The target is a bacterial site-specific recombinase, possibly just one domain of it, and the binder is a nanobody.

Target sequence: MQTGSESELEAEINIAAELIEDCINENAHVALDQTEYQKRYDALVARFDKAKGRQTEVTDLIAERKARKHQIESYLKELRSREPLTEFRETDWLAMVDYITVHSKDDIRVTFKDGTEIKA

Starting nanobody: QVQLQESGGGLVQPGGSLRLSCAASGSISSINPMGWYRQVPGKERELVATISRSGAANFADSARGRFTISRGNAKNTVYLQMNNLKPEDTAVYYCWSLSRDSRDGTTWGQGTQVTVSS

Predicted starting complex, target first:
Amino acid sequence: MQTGSESELEAEINIAAELIEDCINENAHVALDQTEYQKRYDALVARFDKAKGRQTEVTDLIAERKARKHQIESYLKELRSREPLTEFRETDWLAMVDYITVHSKDDIRVTFKDGTEIKA
Amino acid sequence: QVQLQESGGGLVQPGGSLRLSCAASGSISSINPMGWYRQVPGKERELVATISRSGAANFADSARGRFTISRGNAKNTVYLQMNNLKPEDTAVYYCWSLSRDSRDGTTWGQGTQVTVSS
């Protein structure tokens, strides 16, 4: 996957921010048509917000994946401490688990992607 | 993360004046354009005034000639001086800034109520 996408988003954010600054400065120093100025300003702000929104989506996706990985690792560590397991490969476990359901402190269940459910 | 705090709102009679302040705090590694929006309940927020990083000011037609916008010495504070206030200026006034560091792009304060009434 390209790391350039994040760099491109950061560059776009900076470019849009500077264009907004330039737009404000121009209108303040030269009496522009205010309808056209407002239209141009609004478009630049929308451009900035679009790039920030996309950056936030990427950041949130990364954070969600990290949180999910941590949750799964914690459950697998707890399972290993209760029962001996055969040789463990972290990637195998992460690929198999779909979600975990907690009904009570004594009723924790792991649902695997094949539909199998195990009480922890 | 940039946080904005407004102050200076209140109740004033028509023809009166108010001075709003907005202080930016947090991660302010660059001074972005800042400004003021206002919102009457049930309507969309509208731009009132902006000030560029270099100090250039712009105003909506409704504010031009009556309002001025300026930056404080530290540049992380913006003031809106509102003179000759009219009942139609009644609104919640929000400070805003374009922030590269915030999640939302545009960072908003919590707002300060301005009420112009006899």
């Amino acid at each position: 996957m390209q790391t350039g996408s994040e760099s491109e988003l950061e560059a776009e954010i900076n470019i849009a921010a500077e264009l907004i600054e330039d737009c404000i400065n121009e209108n303040a120093h030269v009496a522009l048509d205010q309808t056209e100025y407002q239209k141009r300003y609004d478009a630049l702000v929308a451009r900035f917000d679009k790039a920030k929104g996309r950056q936030t989506e990427v950041t949130d996706l990364i954070a969600e994946r990290k949180a999910r990985k941590h949750q799964i690792e914690s459950y697998l560590k707890e399972l290993r401490s209760r029962e001996p397991l055969t040789e463990f490969r972290e990637t195998d476990w992460l690929a198999m688990v779909d979600y975990i359901t907690v009904h009570s402190k004594d009723d924790i269940r792991v649902t695997f992607k094949d539909g199998t459910e195990i009480k922890a | 993360q940039v946080q904005l705090q407004e102050s200076g709102g209140g109740l004033v009679q028509p023809g009166g004046s108010l001075r709003l302040s907005c202080a930016a705090s947090g991660s302010i590694s660059s001074i972005n354009p800042m400004g003021w929006y206002r919102q009457v309940p049930g309507k969309e927020r509208e731009l009132v005034a902006t000030i560029s990083r270099s100090g250039a000011a712009n105003f909506a037609d409704s504010a031009r000639g009556r309002f001025t916008i300026s930056r404080g010495n530290a540049k992380n504070t913006v003031y809106l001086q509102m003179n000759n206030l009219k009942p139609e200026d009644t609104a919640v006034y929000y400070c805003w800034s374009l922030s590269r560091d915030s999640r939302d792009g545009t960072t908003w304060g919590q707002g300060t109520q301005v009420t112009v009434s006899s």

The nanobody sits against the target's helices. CDR1 and CDR2 cover the target's Glu21 to Asn27, while CDR3 reaches from its Asn14 and Ile20 across Phe48 to Asp60. Numbering is sequential along each chain. Swapped residues belong to the binder, and the residues they touch belong to the target.

Nothing here is measured: the structures are computed, and each swap's effect is inferred from a model's assessment of the interface.

## Round 1

Arginine goes in place of Ser54, which hydrogen-bonds to Glu21 and Asn25, and lysine in place of Arg100, which contacts Asn14, Glu18 and Lys52. Is binding preserved?

Prediction: preserved and improved, making this the working design. Arg54 forms salt bridges with Glu21 and Asp22. Lys100 gives up the Glu18 salt bridge but packs against Ile13 and Phe48, which may suit its flexible hydrocarbon stem. Either swap could be responsible.

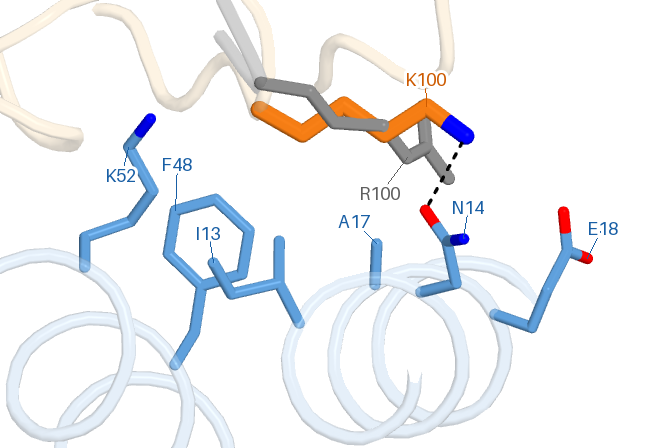
Lysine in place of Arg100 near Asn14, Glu18 and Phe48, with old side chains gray, new ones orange and target residues blue. In every panel, a dashed line is a polar contact in that particular model; some don't hold up in repeat predictions, and the text doesn't count them.

## Round 2

Arginine replaces Ile31, which has no steady contact; leucine replaces Arg54, partner of Glu21 and Asp22; and glutamate replaces Ser102, whose backbone bonds to Lys52. Claim: this variant binds better. Agree or disagree?

Prediction: disagree; it binds far worse. The model cannot place it reliably. Leucine may be ill-suited to the polar surface facing position 54.

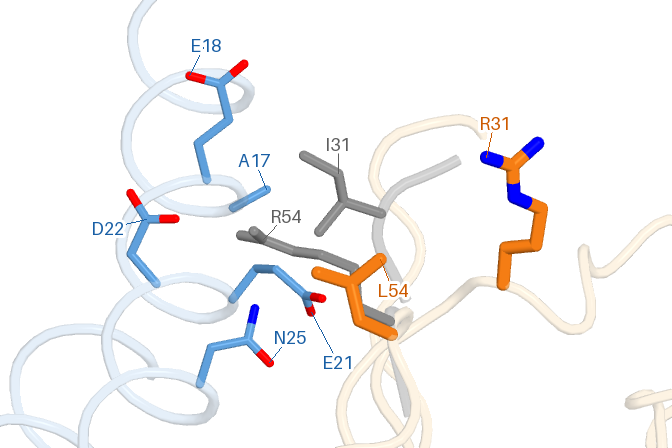
Leucine at 54 and arginine at 31, with Glu18, Glu21 and Asp22.

## Round 3

Leucine replaces Asn32 and tyrosine replaces Asp104, neither previously in steady contact. Serine replaces Arg53, which touches Glu18 and Glu21. Will the binder engage more strongly?

Prediction: yes, more strongly, and all three swaps carry forward. Leu32 packs against Ala17 and Phe48, Tyr104 meets Thr56, and Ser53 hydrogen-bonds to Glu21, though Arg54 lets go of that glutamate. The binder's Tyr37 and Thr50 now reach the target's Tyr41, and its Trp96 reaches Val45. Broader nonpolar contact plausibly helps.

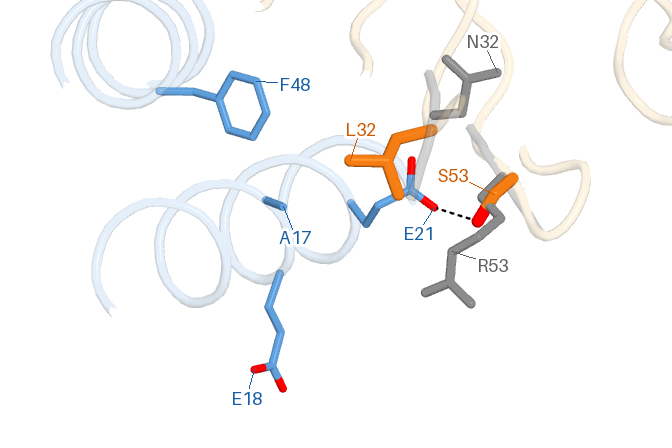
Serine at 53 and leucine at 32, with Ala17, Glu21 and Phe48.

## Round 4

Glycine replaces Ala56, which rests on Asn25; valine replaces Leu98, nestled against Ile20 and Phe48; and isoleucine replaces Tyr104, which leans on Thr56. Is the binder stickier?

Prediction: no, less sticky. Val98 touches Ala17 and Phe48 but misses Ile20, while Gly56 and Ile104 only graze the target. The smaller side chains probably pack less fully.

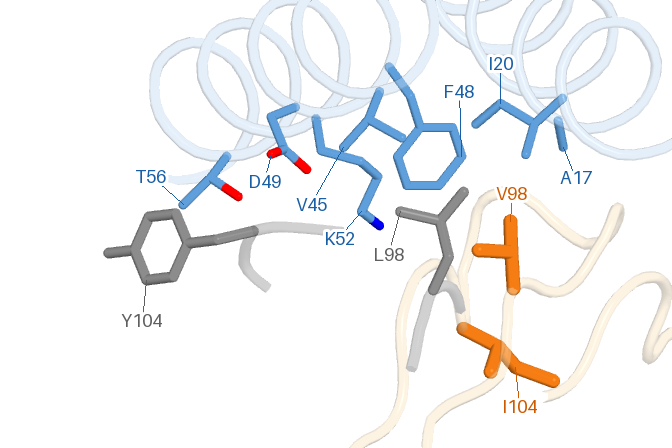
Valine at 98 and isoleucine at 104, with Ile20, Phe48 and Thr56.

## Round 5

Phenylalanine replaces Asn58, which hydrogen-bonds to Ile24, Asn27 and Ala28. Asparagine replaces Leu98, on Ile20 and Phe48, and arginine replaces Lys100, on Asn14, Phe48 and Lys52. Does the variant hold on as well as before?

Prediction: no, far less well. No dependable pose emerges. The swaps at 58 and 98 both seem mismatched, putting a nonpolar ring among hydrogen-bonding partners and an amide on a greasy patch.

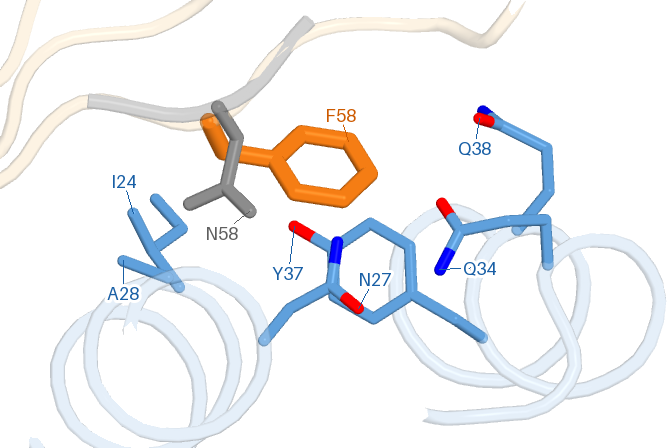
Phenylalanine at 58, laid onto the earlier pose near Ile24, Asn27 and Ala28.

## Round 6

Isoleucine goes in place of Pro33, which lies against Ile24, and tryptophan in place of Leu98, which contacts Ile20 and Phe48. Does binding survive?

Prediction: no, it is greatly reduced. The pose is uncertain. Both newcomers are hydrophobic, so shape may be the trouble.

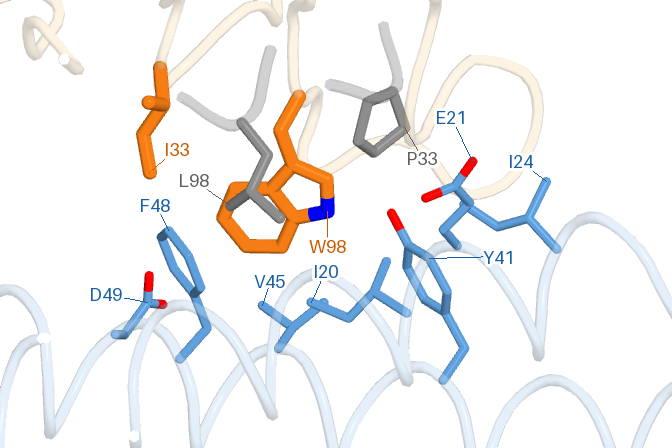
Tryptophan at 98 and isoleucine at 33, with Ile20, Ile24 and Phe48.

## Round 7

Serine replaces Arg54, salt-bridged to Asp22; glutamate replaces Tyr104, on Thr56; and serine replaces Thr106, hydrogen-bonded to Asp49. Claim: this is a better binder. Agree or disagree?

Prediction: agree, and it becomes the working design. Ser54 regains its hydrogen bond to Asn25, Ser106 keeps both bonds to Asp49, and Glu104 only brushes Asp49 and Lys52. The binder's Leu32 loses Phe48. These contacts do not clearly explain the gain.

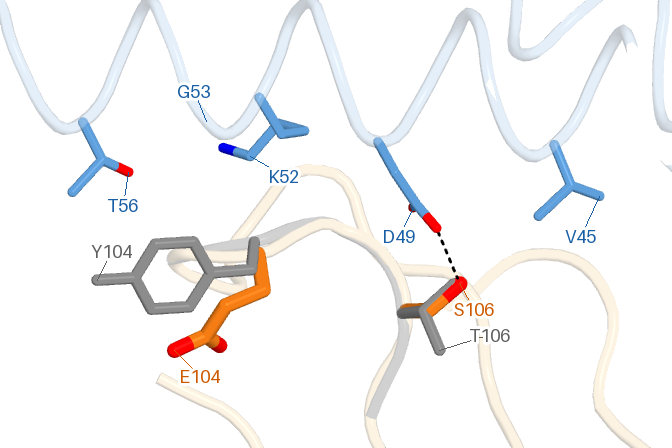
Serine at 106 and glutamate at 104, with Asp49, Lys52 and Thr56.

## Round 8

Alanine replaces Pro33, on Ile24; glycine replaces Ser53, bonded to Glu21; and phenylalanine replaces Leu98, on Ile20 and Phe48. Will these tighten the binder's grip?

Prediction: no, they loosen it greatly. The model settles on no clear pose. Losing proline and adding glycine may make the loops too flexible.

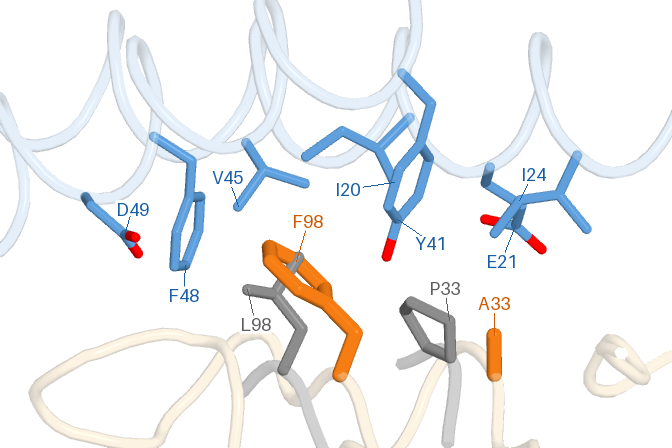
Phenylalanine at 98 and alanine at 33, with Ile20, Ile24 and Phe48.

## Round 9

Tyrosine replaces Leu32, on Ala17; proline replaces Thr50, on Tyr41; and phenylalanine replaces Leu98, on Ile20 and Phe48. Does this make the binder stickier?

Prediction: no, much less sticky. Phe98 keeps leucine's partners and Pro50 adds Ile24, but Tyr32 merely skims Glu21. The binder's Tyr37 and Ser54 lose their hydrogen bonds, and Asn58 loses its bond to Ile24, suggesting a disturbed fit.

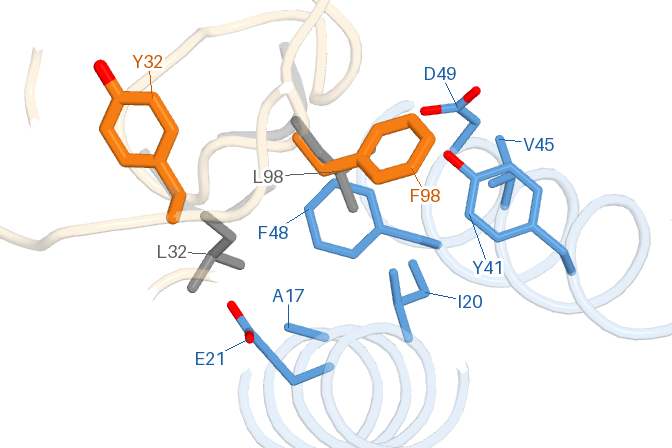
Phenylalanine at 98 and tyrosine at 32, with Ala17, Ile20 and Phe48.

## Round 10

Glutamine replaces Ala56, on Asn25; phenylalanine replaces Leu98, on Ile20 and Phe48; and histidine replaces Arg103, which touches Thr56 and pairs with Asp60. Does the variant hold on as well?

Prediction: no, far less well. Its placement is unreliable. Histidine, shorter and mostly uncharged, probably cannot maintain the Asp60 salt bridge, though the other swaps may matter too.

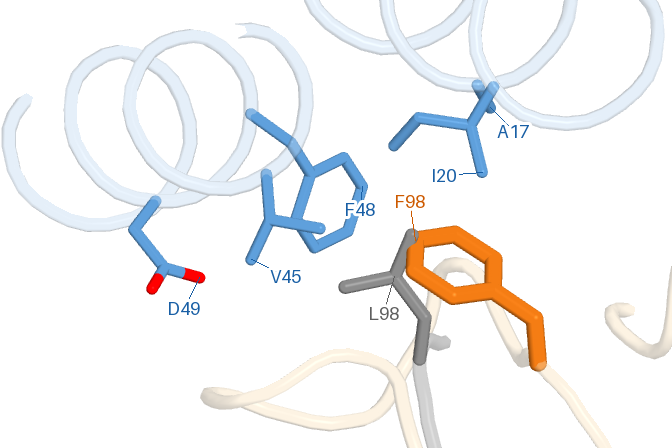
Phenylalanine at 98, with Ile20, Val45 and Phe48.

## Round 11

Aspartate replaces Thr50, on Tyr41; phenylalanine replaces Ser52, which touches Ile24 and bonds to Asn25; and lysine replaces Ala56, also on Asn25. Is binding preserved?

Prediction: no, it is reduced. Asp50 bonds to Tyr41, Lys56 stays on Asn25, and Phe52 spreads over Ile20, Glu21 and Ile24. The ring may displace its neighbors, since the binder's Pro33 loses Ile24 and Ser53 loses its backbone bond to Glu21.

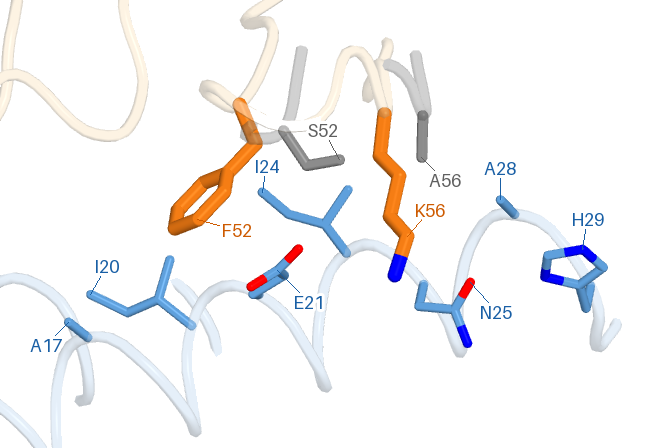
Phenylalanine at 52 and lysine at 56, with Glu21, Ile24 and Asn25.

## Round 12

Glycine replaces both Asn58, bonded to Ile24 and Asn27, and Ser106, bonded to Asp49. Isoleucine replaces Leu98, on Ile20 and Phe48. Claim: this variant binds better. Agree or disagree?

Prediction: disagree; it binds much worse. Gly58 hardly reaches Asn27, Gly106 keeps only its backbone bond, and Ile98 loses Ile20. The missing side-chain hydrogen bonds likely contribute.

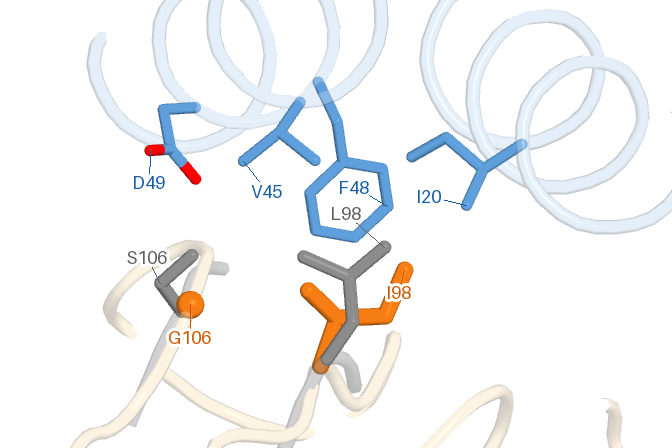
Isoleucine at 98 and glycine at 106, with Ile20, Phe48 and Asp49.

## Round 13

Glycine replaces Pro33, on Ile24; histidine replaces Asn58, bonded to Ile24 and Asn27; and phenylalanine replaces Arg103, on Thr56 and Asp60. Will the binder engage more strongly?

Prediction: no, far less strongly. It adopts a different pose, with His58 bonding to Asn14 and Phe103 against Arg47. Changing three anchors together apparently undoes the original arrangement.

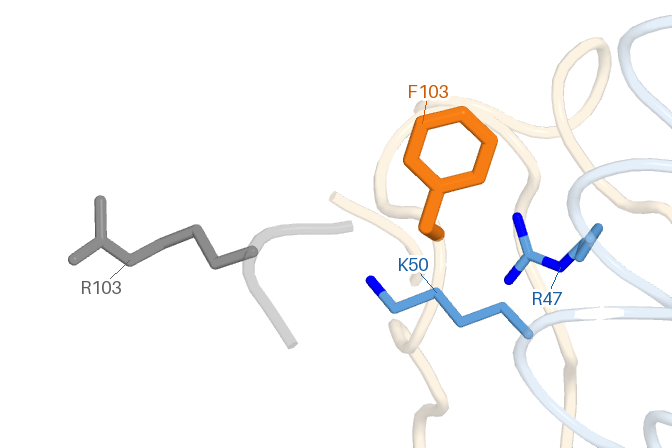
Phenylalanine at 103 near Arg47 and Lys50, with the old binder laid onto the new pose.

## Round 14

Tyrosine replaces Asp101, which grazes Lys52; lysine replaces Ser102, whose backbone bonds to Lys52; and leucine replaces Arg103, on Thr56 and Asp60. Is the result stickier?

Prediction: no, much less sticky. No convincing complex forms. Leucine cannot pair with Asp60, and the added positive charge may sit poorly near the target's Lys52.

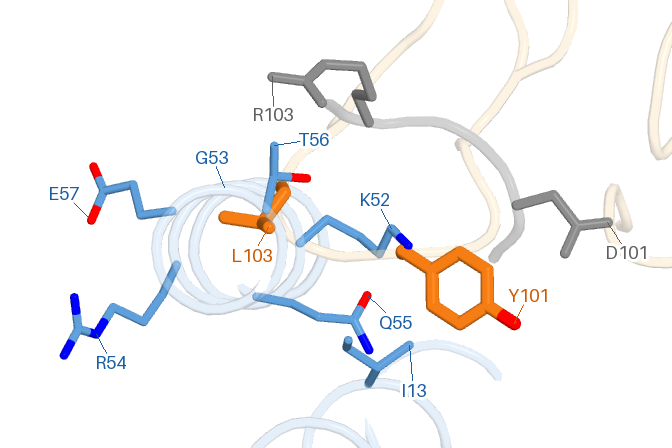
Leucine at 103 and tyrosine at 101, laid onto the earlier pose near Lys52 and Thr56.

## Round 15

Valine replaces Ala56, on Asn25; isoleucine replaces Leu98, on Ile20 and Phe48; and tyrosine replaces Asp101, at the edge of Lys52. Does the variant hold on as well?

Prediction: no, far less well. All three keep their partners, while the binder's Lys100 shifts from Phe48 to Ile13. Such modest changes leave the large drop unexplained.

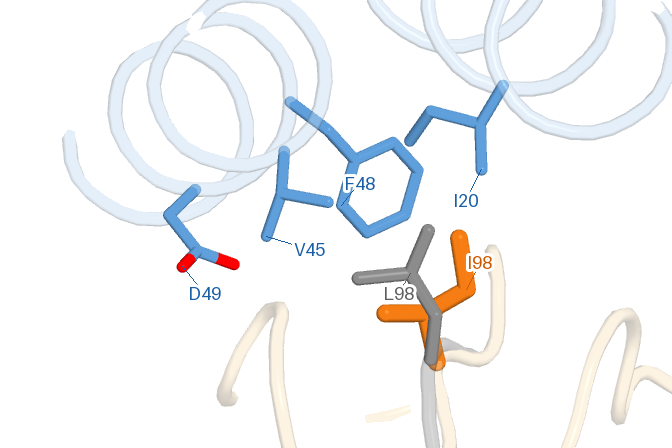
Isoleucine at 98, with Ile20, Val45 and Phe48.

## Round 16

Tyrosine goes in place of Ser52, which contacts Ile24 and Asn25, and serine in place of Asn58, bonded to Ile24 and Asn27. Is binding retained?

Prediction: no, it falls sharply. The model finds no trustworthy pose. A ring at 52 may again crowd the site, and serine may be too short to stand in for asparagine.

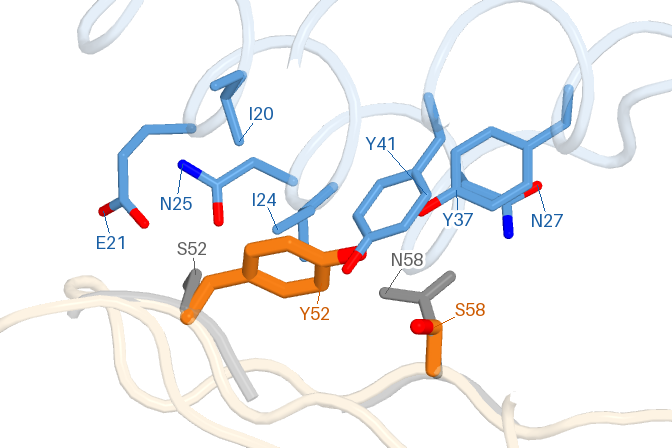
Tyrosine at 52 and serine at 58, laid onto the earlier pose near Ile24, Asn25 and Asn27.

## Round 17

Tryptophan replaces Thr50, on Tyr41, and alanine replaces Glu104, which brushes Asp49 and Lys52. Claim: this is a better binder. Agree or disagree?

Prediction: disagree; it binds far worse. Ala104 stays peripheral, while Trp50 packs against the target's Ile24, Tyr37 and Tyr41. The binder's own Tyr37 loses its bond to Tyr41, as in the other variants at 50, hinting that this spot needs a precise fit.

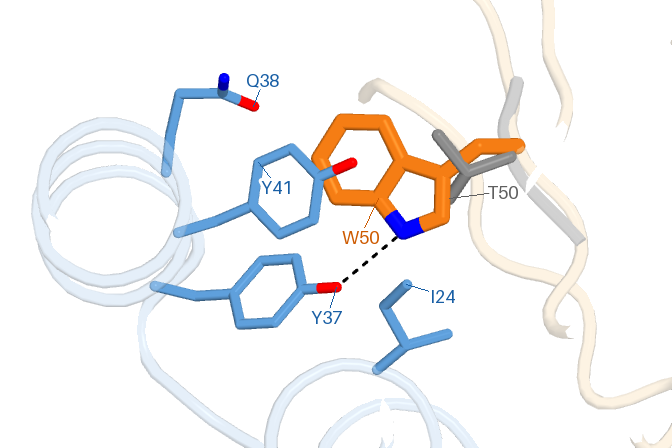
Tryptophan at 50, with the target's Ile24, Tyr37 and Tyr41.

## Round 18

Asparagine replaces Ser54, bonded to Asn25, and arginine replaces Ser106, bonded to Asp49. Will the binder engage more strongly?

Prediction: no, less strongly. Asn54 makes only glancing contact. Arg106 pairs with Asp49 and packs against Val45 and Phe48, but its bulk may push neighbors away: the binder's Tyr37, Thr50 and Trp96 lose their hold on Tyr41 and Val45.

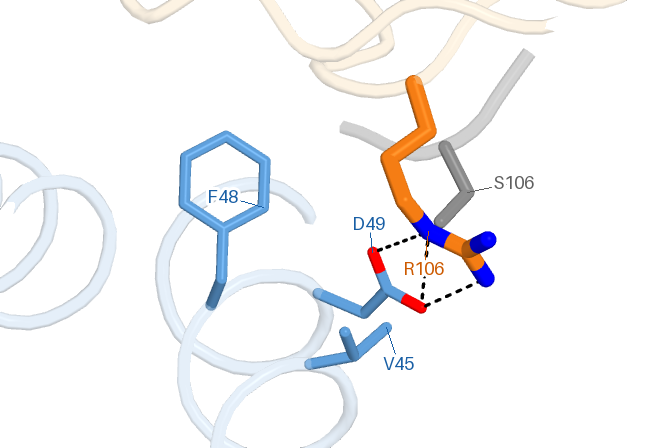
Arginine at 106, with Val45, Phe48 and Asp49.

## The resulting design

The best design overall comes from round 7: QVQLQESGGGLVQPGGSLRLSCAASGSISSILPMGWYRQVPGKERELVATISSSGAANFADSARGRFTISRGNAKNTVYLQMNNLKPEDTAVYYCWSLSKDSREGSTWGQGTQVTVSS

It differs from the start by Leu32, Ser53, Lys100, Glu104 and Ser106. Its predicted binding is far better, with moderate confidence in the interface.

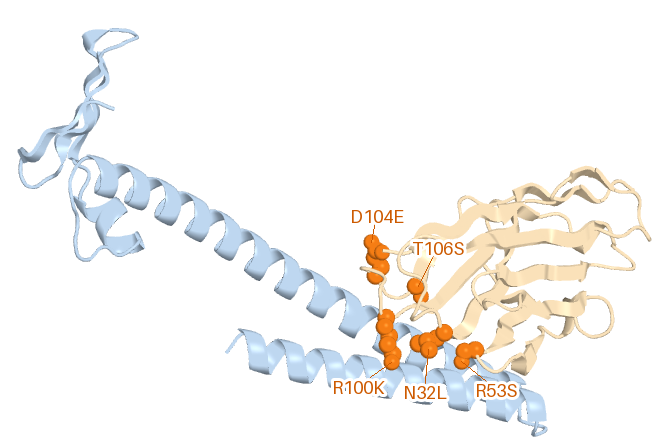
The final complex, with the target pale blue, the binder pale orange and changed side chains as orange spheres.

## What does this target want?

The predictions favor moderately sized nonpolar side chains on the exposed helical face: the binder's Leu98 on Ile20 and Phe48, Pro33 on Ile24, and Leu32 on Ala17. Every variant replacing Leu98 fares worse, though each carries other swaps too.

They also favor compact residues in CDR2: serines at 52 to 54 bonding to Glu21 and Asn25, Ala56 on Asn25, and Asn58 bonding to Ile24 and Asn27. The binder's Tyr37 and Thr50 hold the target's Tyr41, and its Trp96 covers Val45. In CDR3, the favored arrangement has Lys100 at Asn14 and Phe48, Arg103 paired with Asp60, and a small hydroxyl side chain at 106 for Asp49.

The predictions disfavor aromatic rings at 50, 52, 58 and 98, and the loss of Pro33 or Arg103, although no round isolates a single swap. Extra contacts from a bulky residue tend to come with lost ones nearby.